A tyrosine, set beside a proline in a loop and with acidic residues nearby, marks this site on a putative adenylate cyclase from Bacillota. Facing it is a helical minibinder of 72 residues. All the structures and outcomes that follow come from a computational model: they are plausible predictions that no experiment has checked.

Target sequence: MKELEVKVLNIDKEEIQERLKSIGAELVKKEYQVNTIFDTEDRIIKNEHKGYLRIREKRDLLNNKTEYIFTLKKNLSSEKVRKNVEIETKVDNKDALTEILKHLKLDIKHSGSKERISYKYDDILFEIDTWDEDTYPYPYLEIEVNKEEDLERAIELLNLNREDVTDKSLDQLRREVGLGGL

Starting binder: SSEENLRLFEEGRADVLRALRAGESARVIVRMIKRLRDRYAPGNPEIRAKVRELQRHAFRVLRERAAREAAQ

Backbone model:
């Protein structure tokens, strides 16, 4: 149960993986994902909840299994407290769910593919994400921890540039540079 | 050669900086940098570091541009 997550931009994929291996981190997953974002015509989930509604197809590249995960993420943060709510469930019929969403006026707004390589070190989860070019052009690292001191440890262990550390969503990162929202 | 690849990379880098100054779209800039990375960065830590610096600089410029446009 990870309560805190950040992105680290401008990484070198080879260098990061070499560093993770050198500190004894364990490769725990390598997967290919197709991520499809749904919202109303007015983008209520994005604009009012600062979140997303997503069907994620996960293809585990190590054991060749496919899963579908349905996620609602909402930002409940205030000026002094940052908190994201993530509600997730497995789905056995993606097509039926897609039709249900369409009938509820929740249509596809974006669909992108991502490779994720995951390493674990103590209670720290490191995820190296590489999206298709249209979704995001550069690989980045996600760090998921239970407490802030582990985030500081992760930054030091990997010798990361603090300027590159952000809590911004992928949607915010795209909008900031003119690549459009999700 | 390694020397030739570095020179060609630097020429491409200059093209990116020129395109940024000319107001080229974010998608084109991103694509230009990706091509330089894919072509010249494999097996070359110096070029990989230069690409990361170029990416950081380009996104700073694009972020400032987007902020100015939103204020209008």
């Amino acid at each position: 149960m990870k309560e805190l997550e950040v992105k680290v931009l401008n990484i070198d994929k080879e260098e990061i993986q070499e560093r993770l291996k050198s500190i004894g981190a364990e490769l725990v997953k390598k997967e290919y994902q197709v991520n499809t974002i749904f919202d109303t015509e007015d983008r209520i989930i994005k604009n009012e909840h600062k979140g997303y509604l997503r069907i994620r197809e996960k293809r585990d590249l190590l054991n060749n299994k496919t899963e579908y995960i349905f996620t609602l993420k909402k930002n409940l943060s205030s000026e002094k407290v940052r908190k994201n709510v993530e509600i997730e469930t497995k789905v056995d019929n993606k097509d039926a769910l897609t039709e249900i969403l369409k009938h509820l006026k929740l249509d596809i707004k974006h669909s992108g593919s991502k490779e994720r390589i995951s390493y674990k070190y103590d209670d720290i989860l490191f995820e190296i994400d590489t999206w298709d070019e249209d979704t995001y052009p550069y690989p980045y690292l996600e760090i998921e921890v239970n407490k802030e001191e582990d985030l500081e440890r992760a930054i030091e262990l990997l010798n990361l540039n603090r300027e590159d550390v952000t809590d911004k969503s992928l949607d915010q990162l795209r909008r900031e540079v003119g690549l459009g929202g999700l | 050669s390694s020397e030739e690849n570095l020179r060609l990379f630097e020429e491409g880098r200059a093209d990116v900086l020129r395109a940024l100054r000319a107001g080229e779209s974010a998608r084109v800039i991103v694509r230009m940098i990706k091509r330089l990375r894919d072509r010249y960065a494999p097996g070359n830590p110096e070029i990989r570091a230069k690409v990361r610096e170029l990416q950081r600089h380009a996104f700073r410029v694009l972020r400032e541009r987007a902020a100015r446009e939103a204020a209008q």

The binder begins with its second helix against the target's E133, P137, G178 and L179. Its third helix runs from the target's D12 and E14, past Y138, to E176 and V177. Every substitution is made in the binder and judged against the best design so far.

## Positions 27 and 62

What happens with R27K/L62M, which alters the second and third helices together? The pair is predicted to be harmful. R27 hydrogen-bonds to the backbone of the target's L179, although near the like-charged R174, and L62 rests on the target's V177. The variant cannot be placed reliably, and neither substitution can be singled out.

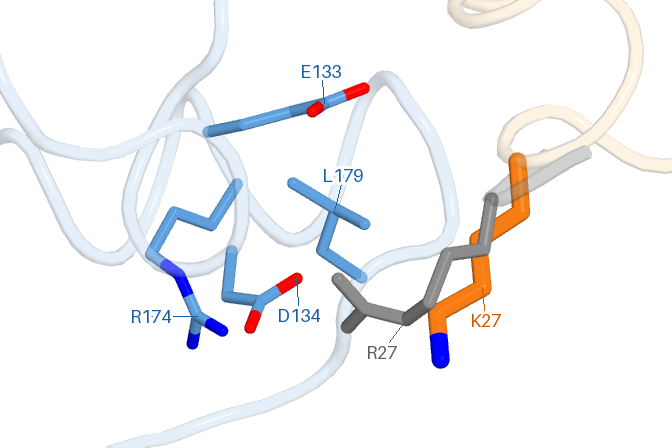
R27K near the target's E133, D134, R174 and L179, with the old side chain gray, the new one orange and target residues blue. The close-ups each come from a single predicted structure, whose polar contacts are dashed; the discussion ignores those that don't recur across predictions.

## Histidine at 63

How does R63H, in the third helix, fare? It is predicted to diminish binding sharply. R63 lies against the target's E176 and forms a salt bridge with it. Histidine, shorter and mostly uncharged, may be unable to do the same, though the model finds no dependable pose to show this.

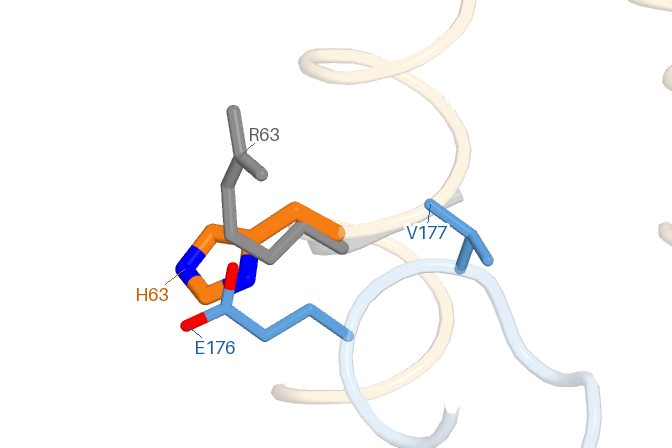
R63H beside the target's E176 and V177.

## Leucine at 63

And R63L at the same position? This design is a far poorer predicted binder, again with an uncertain placement. Leucine cannot form the salt bridge to the target's E176, which the starting design may depend on.

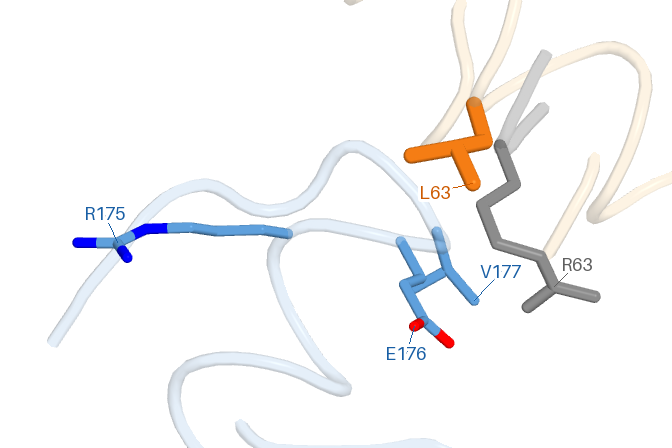
R63L with the target's R175, E176 and V177.

## Positions 55 and 59

What does Q55R/F59Q do to the middle of the third helix? It is predicted to be very harmful. Both original residues touch the target's Y138, and F59 also meets Y136 and V177. Added charge and polarity may suit this largely nonpolar patch badly, but the pose is unresolved and the two effects are inseparable.

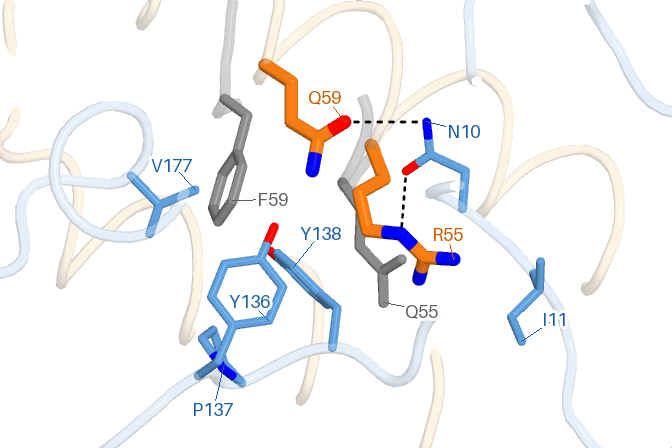
Q55R/F59Q among the target's N10, Y136, P137, Y138 and V177.

## Tyrosine at 52

How about R52Y, earlier in that helix? Predicted binding falls steeply, and no convincing pose emerges. R52 lies against the target's I11 and D12 and pairs with the charge of D12. A neutral ring is probably a poor replacement beside this acidic stretch.

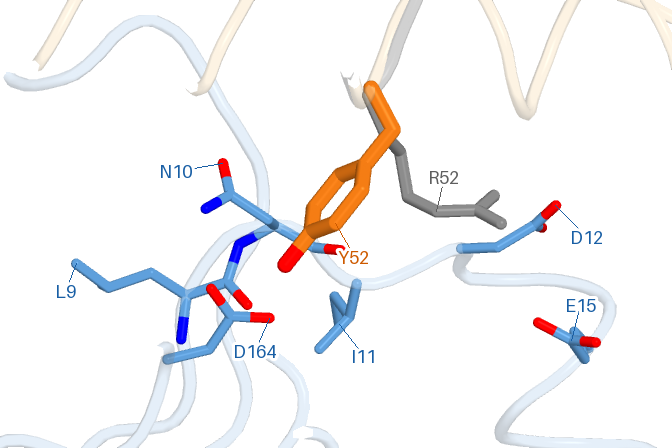
R52Y, laid onto the earlier design's pose, near the target's N10, I11, D12 and E15.

## Positions 31 and 56

What follows from R31A/R56E, one substitution in each contacting helix? The result is a much poorer predicted binder that the model cannot dock with confidence. R31 forms a salt bridge with the target's E133, and R56 with its D164. Both positive charges go, and glutamate could repel D164; either change might be responsible.

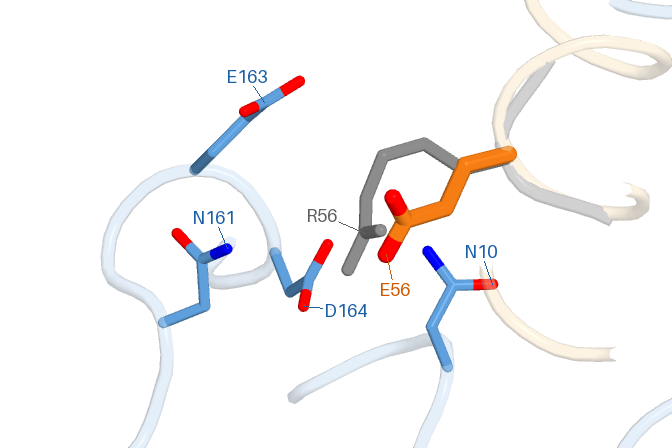
R56E, laid onto the earlier design's pose, near the target's N161, E163 and D164.

## Positions 52 and 59

What is the effect of R52K/F59L in the third helix? It is predicted to boost binding, and is carried forward. K52 stays positive but pairs with the target's E15 instead of D12. L59 touches the target's E176, leaving the patch that phenylalanine covered. In the second helix, A26 moves onto the target's V177, and V30 gains packing and a backbone hydrogen bond with Y138. The binder seems to reseat itself, with neither substitution earning the credit alone.

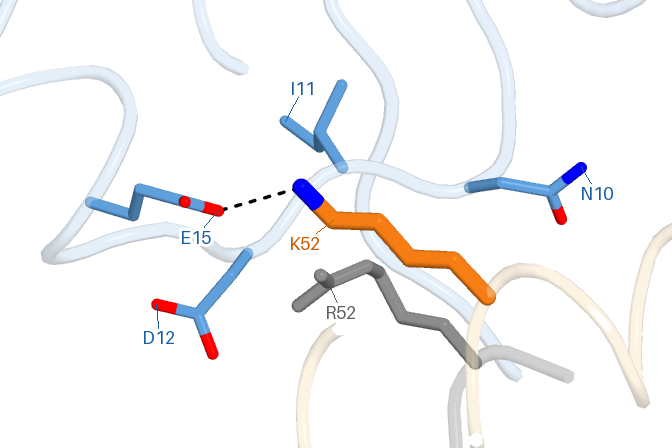
R52K with the target's N10, I11, D12 and E15.

## Alanine at 30

Where does V30A, in the second helix, take this new design? The substitution is predicted to be helpful and is kept. Valine touches the target's P137, Y138 and V177; alanine retains only P137 and Y138, without the backbone hydrogen bond. Meanwhile, the binder's R27 gains a salt bridge to the target's D134, and R31 settles against E133. A smaller side chain may let the helix fit this loop better.

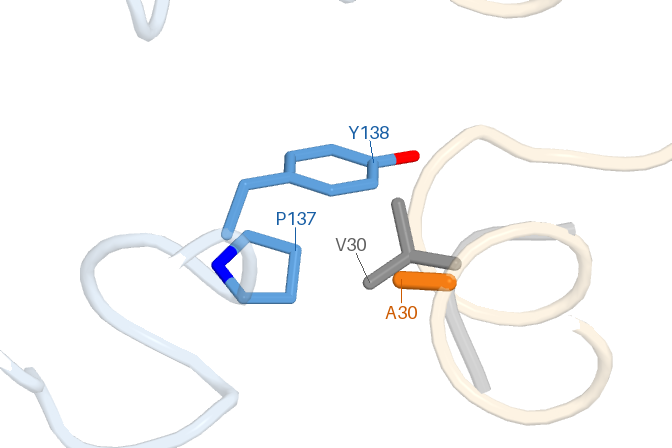
V30A beside the target's P137 and Y138, with the old binder laid onto the new pose.

## Valine at 33

Does I33V, a turn farther along, make a difference? It is predicted to diminish binding. Neither residue touches the target consistently, so the contacts offer no explanation.

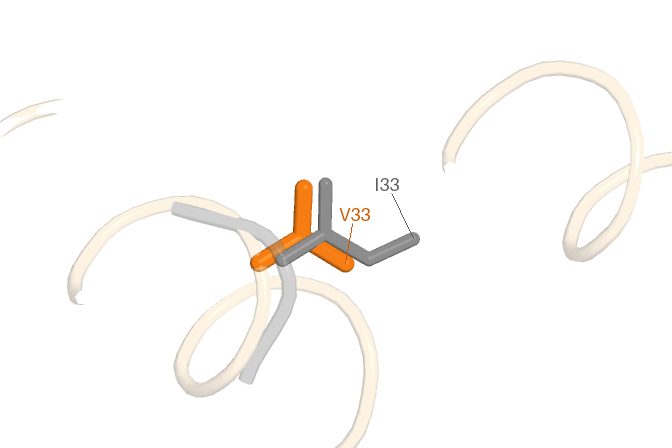
I33V, with no target residue close enough to be drawn.

## Serine at 27

What about R27S in the same helix? This is predicted to be very harmful. R27 now lies on the target's E133 and pairs with D134, whereas serine makes only a backbone hydrogen bond to the target's V177. The binder's R31 also loses its packing on E133. Arginine's reach and charge probably suit this acidic loop.

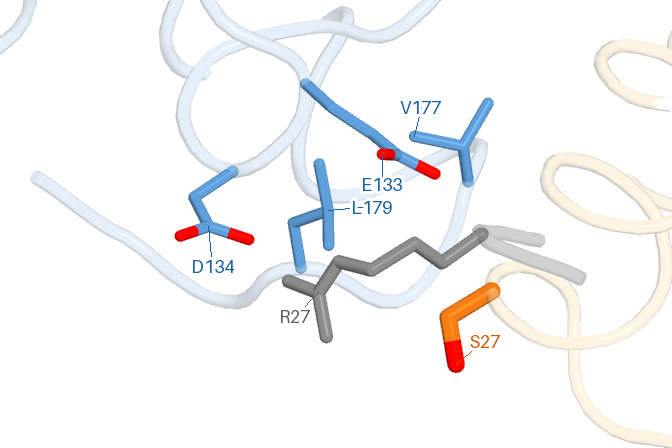
R27S near the target's E133, D134, V177 and L179.

## Positions 27 and 55

How does the design respond to R27Q/Q55F? It becomes a far poorer predicted binder. Q27 still touches the target's E133 but has no charge to offer D134. F55 keeps the contact with the target's Y138 while giving up glutamine's hydrogen bond to N10. The binder's R48 also loses its salt bridge to the target's D12. Any of these polar losses could contribute.

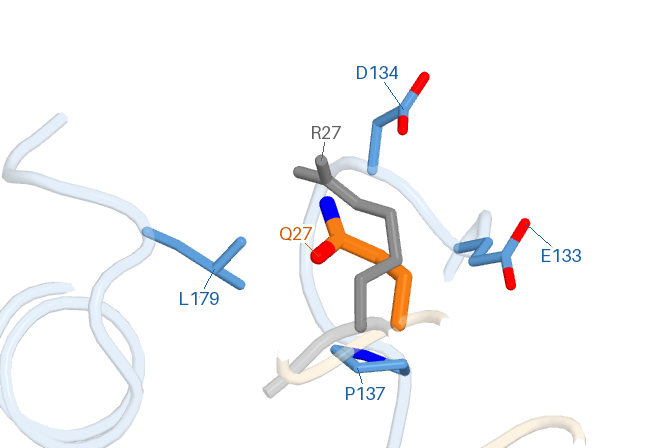
R27Q near the target's E133, D134, P137 and L179.

## Positions 59 and 62

What comes of L59R/L62F in the third helix? Predicted binding drops substantially. L59 rests on the target's Y138; arginine instead reaches L9 and pairs with E176, close to the positive K168. F62 touches the target's V177, as leucine does. The binder's K52 and Q55 both lose contact with the target's N10, so the new salt bridge may come at the cost of the surrounding fit.

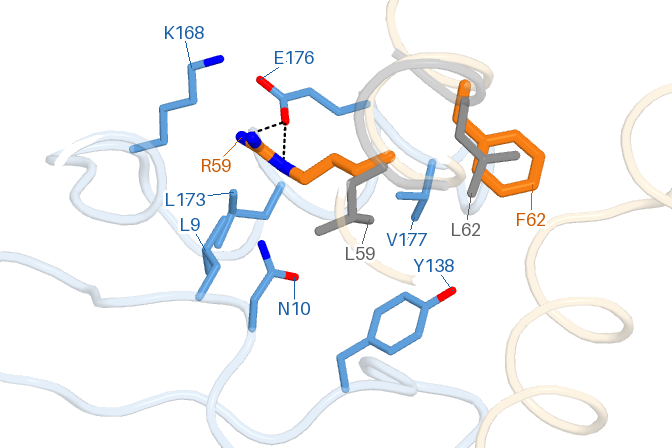
L59R/L62F among the target's L9, N10, Y138, K168, E176 and V177.

## Position 63 revisited

What does R63L do in the current design? Here it is predicted to be harmless, but brings no gain and is not kept. Leucine still touches the target's E176, shedding both the salt bridge and the proximity to the like-charged K168. Since this substitution was predicted to be very harmful in the starting design, the improved interface may depend less on that bridge.

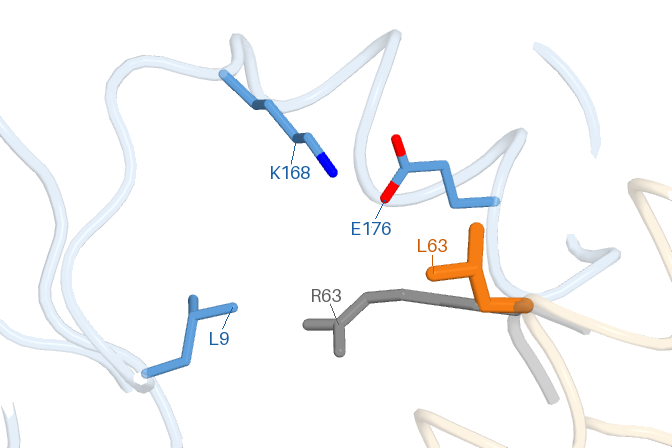
R63L with the target's L9, K168 and E176.

## Methionine at 26

How does A26M, in the second helix, compare? It is predicted to be harmful. Alanine touches the target's V177, and its backbone hydrogen-bonds to Y138. Methionine loses that bond while spreading over the target's P137, Y138, V177 and L179. Despite the broader contact, its long side chain may crowd the space.

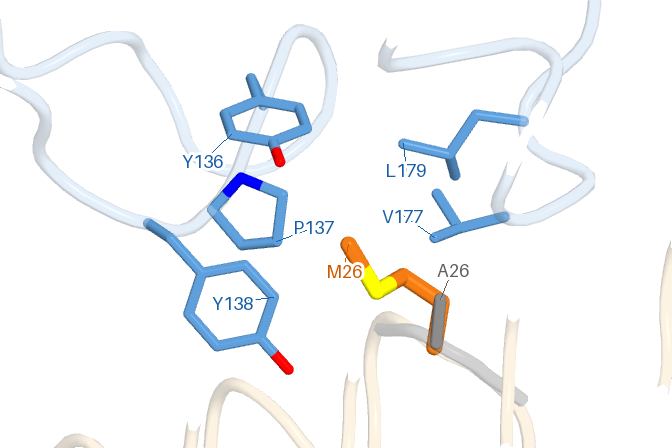
A26M among the target's Y136, P137, Y138, V177 and L179.

## Glutamate at 49

What does A49E do in the third helix? It yields a better predicted binder and is carried forward. Alanine has no lasting target contact, and glutamate sits near the target's E15, which should repel it. The binder's R37 does gain a contact with the target's D12, but the contacts do not clearly explain the improvement.

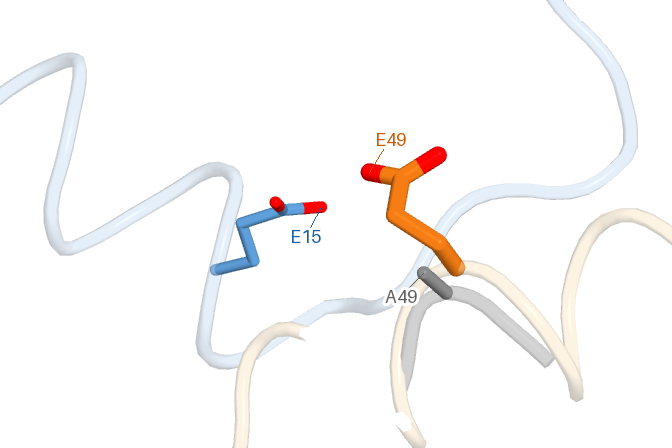
A49E near the target's E15.

## Valine at 26

And A26V, back in the second helix? Predicted binding is essentially unchanged, so alanine stays. Valine touches the target's V177 and L179 and, like methionine, loses the backbone hydrogen bond to Y138. That suggests methionine's trouble lies more in its length than in the missing bond.

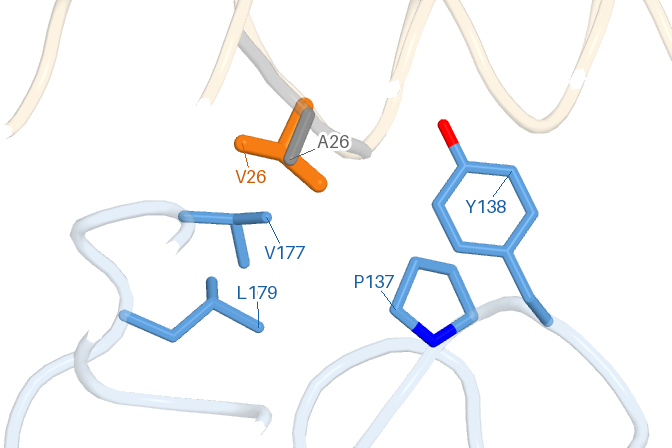
A26V beside the target's P137, Y138, V177 and L179.

## Tyrosine at 66

What happens with A66Y, toward the end of the third helix? It is predicted to be harmless and is not adopted. Tyrosine extends alanine's contact with the target's E176 to V177 and G178, and the binder's R60 gains a salt bridge to the target's E163. The binder's R37 leaves the target's D12, however, and R63 loses a backbone hydrogen bond to E176. Gains and losses may cancel.

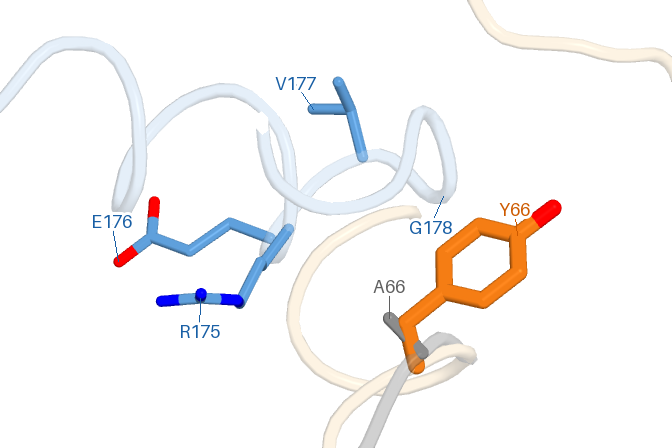
A66Y with the target's R175, E176, V177 and G178.

## What the target wants

The best design overall carries V30A/A49E/R52K/F59L. It is a far better predicted binder than the start, with a confidently modelled interface.

Final binder: SSEENLRLFEEGRADVLRALRAGESARVIARMIKRLRDRYAPGNPEIREKVKELQRHALRVLRERAAREAAQ

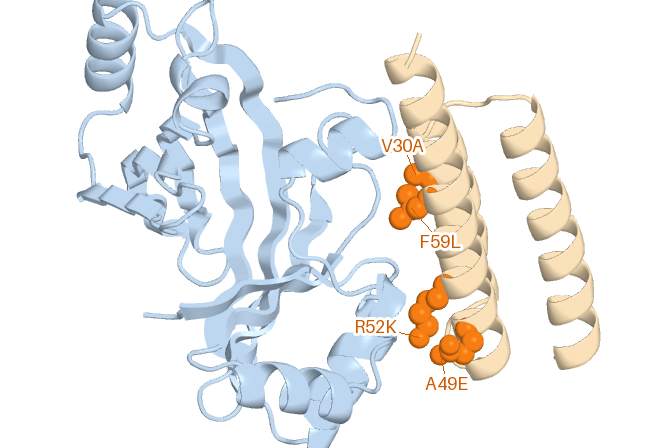
The final complex, with the target pale blue, the binder pale orange and the side chains that differ from the start as orange spheres.

The predictions favor compact nonpolar side chains around the target's P137, Y138 and V177. In the binder, that means alanine at 30, alanine or valine at 26, and leucine at 59 and 62. The binder's Q55 both touches the target's Y138 and hydrogen-bonds to N10, a double role suited to a polar side chain.

Around this center, the predictions favor positive charges facing the target's acids. The binder's R27 pairs with D134, R31 with E133, R48 with D12, E14 and E18, K52 with E15, and R56 with E163 and D164. The binder's E49 is a favored but unexplained exception, and its I33 is preferred over valine despite making no steady contact. In the improved interface, binder position 63 tolerates leucine and 66 tolerates tyrosine.

The predictions argue against methionine at binder position 26 and against losing the positive charge at 27 or 52. They also caution against glutamate at 56, arginine or phenylalanine at 55, and glutamine or arginine at 59, although these were tried only in pairs.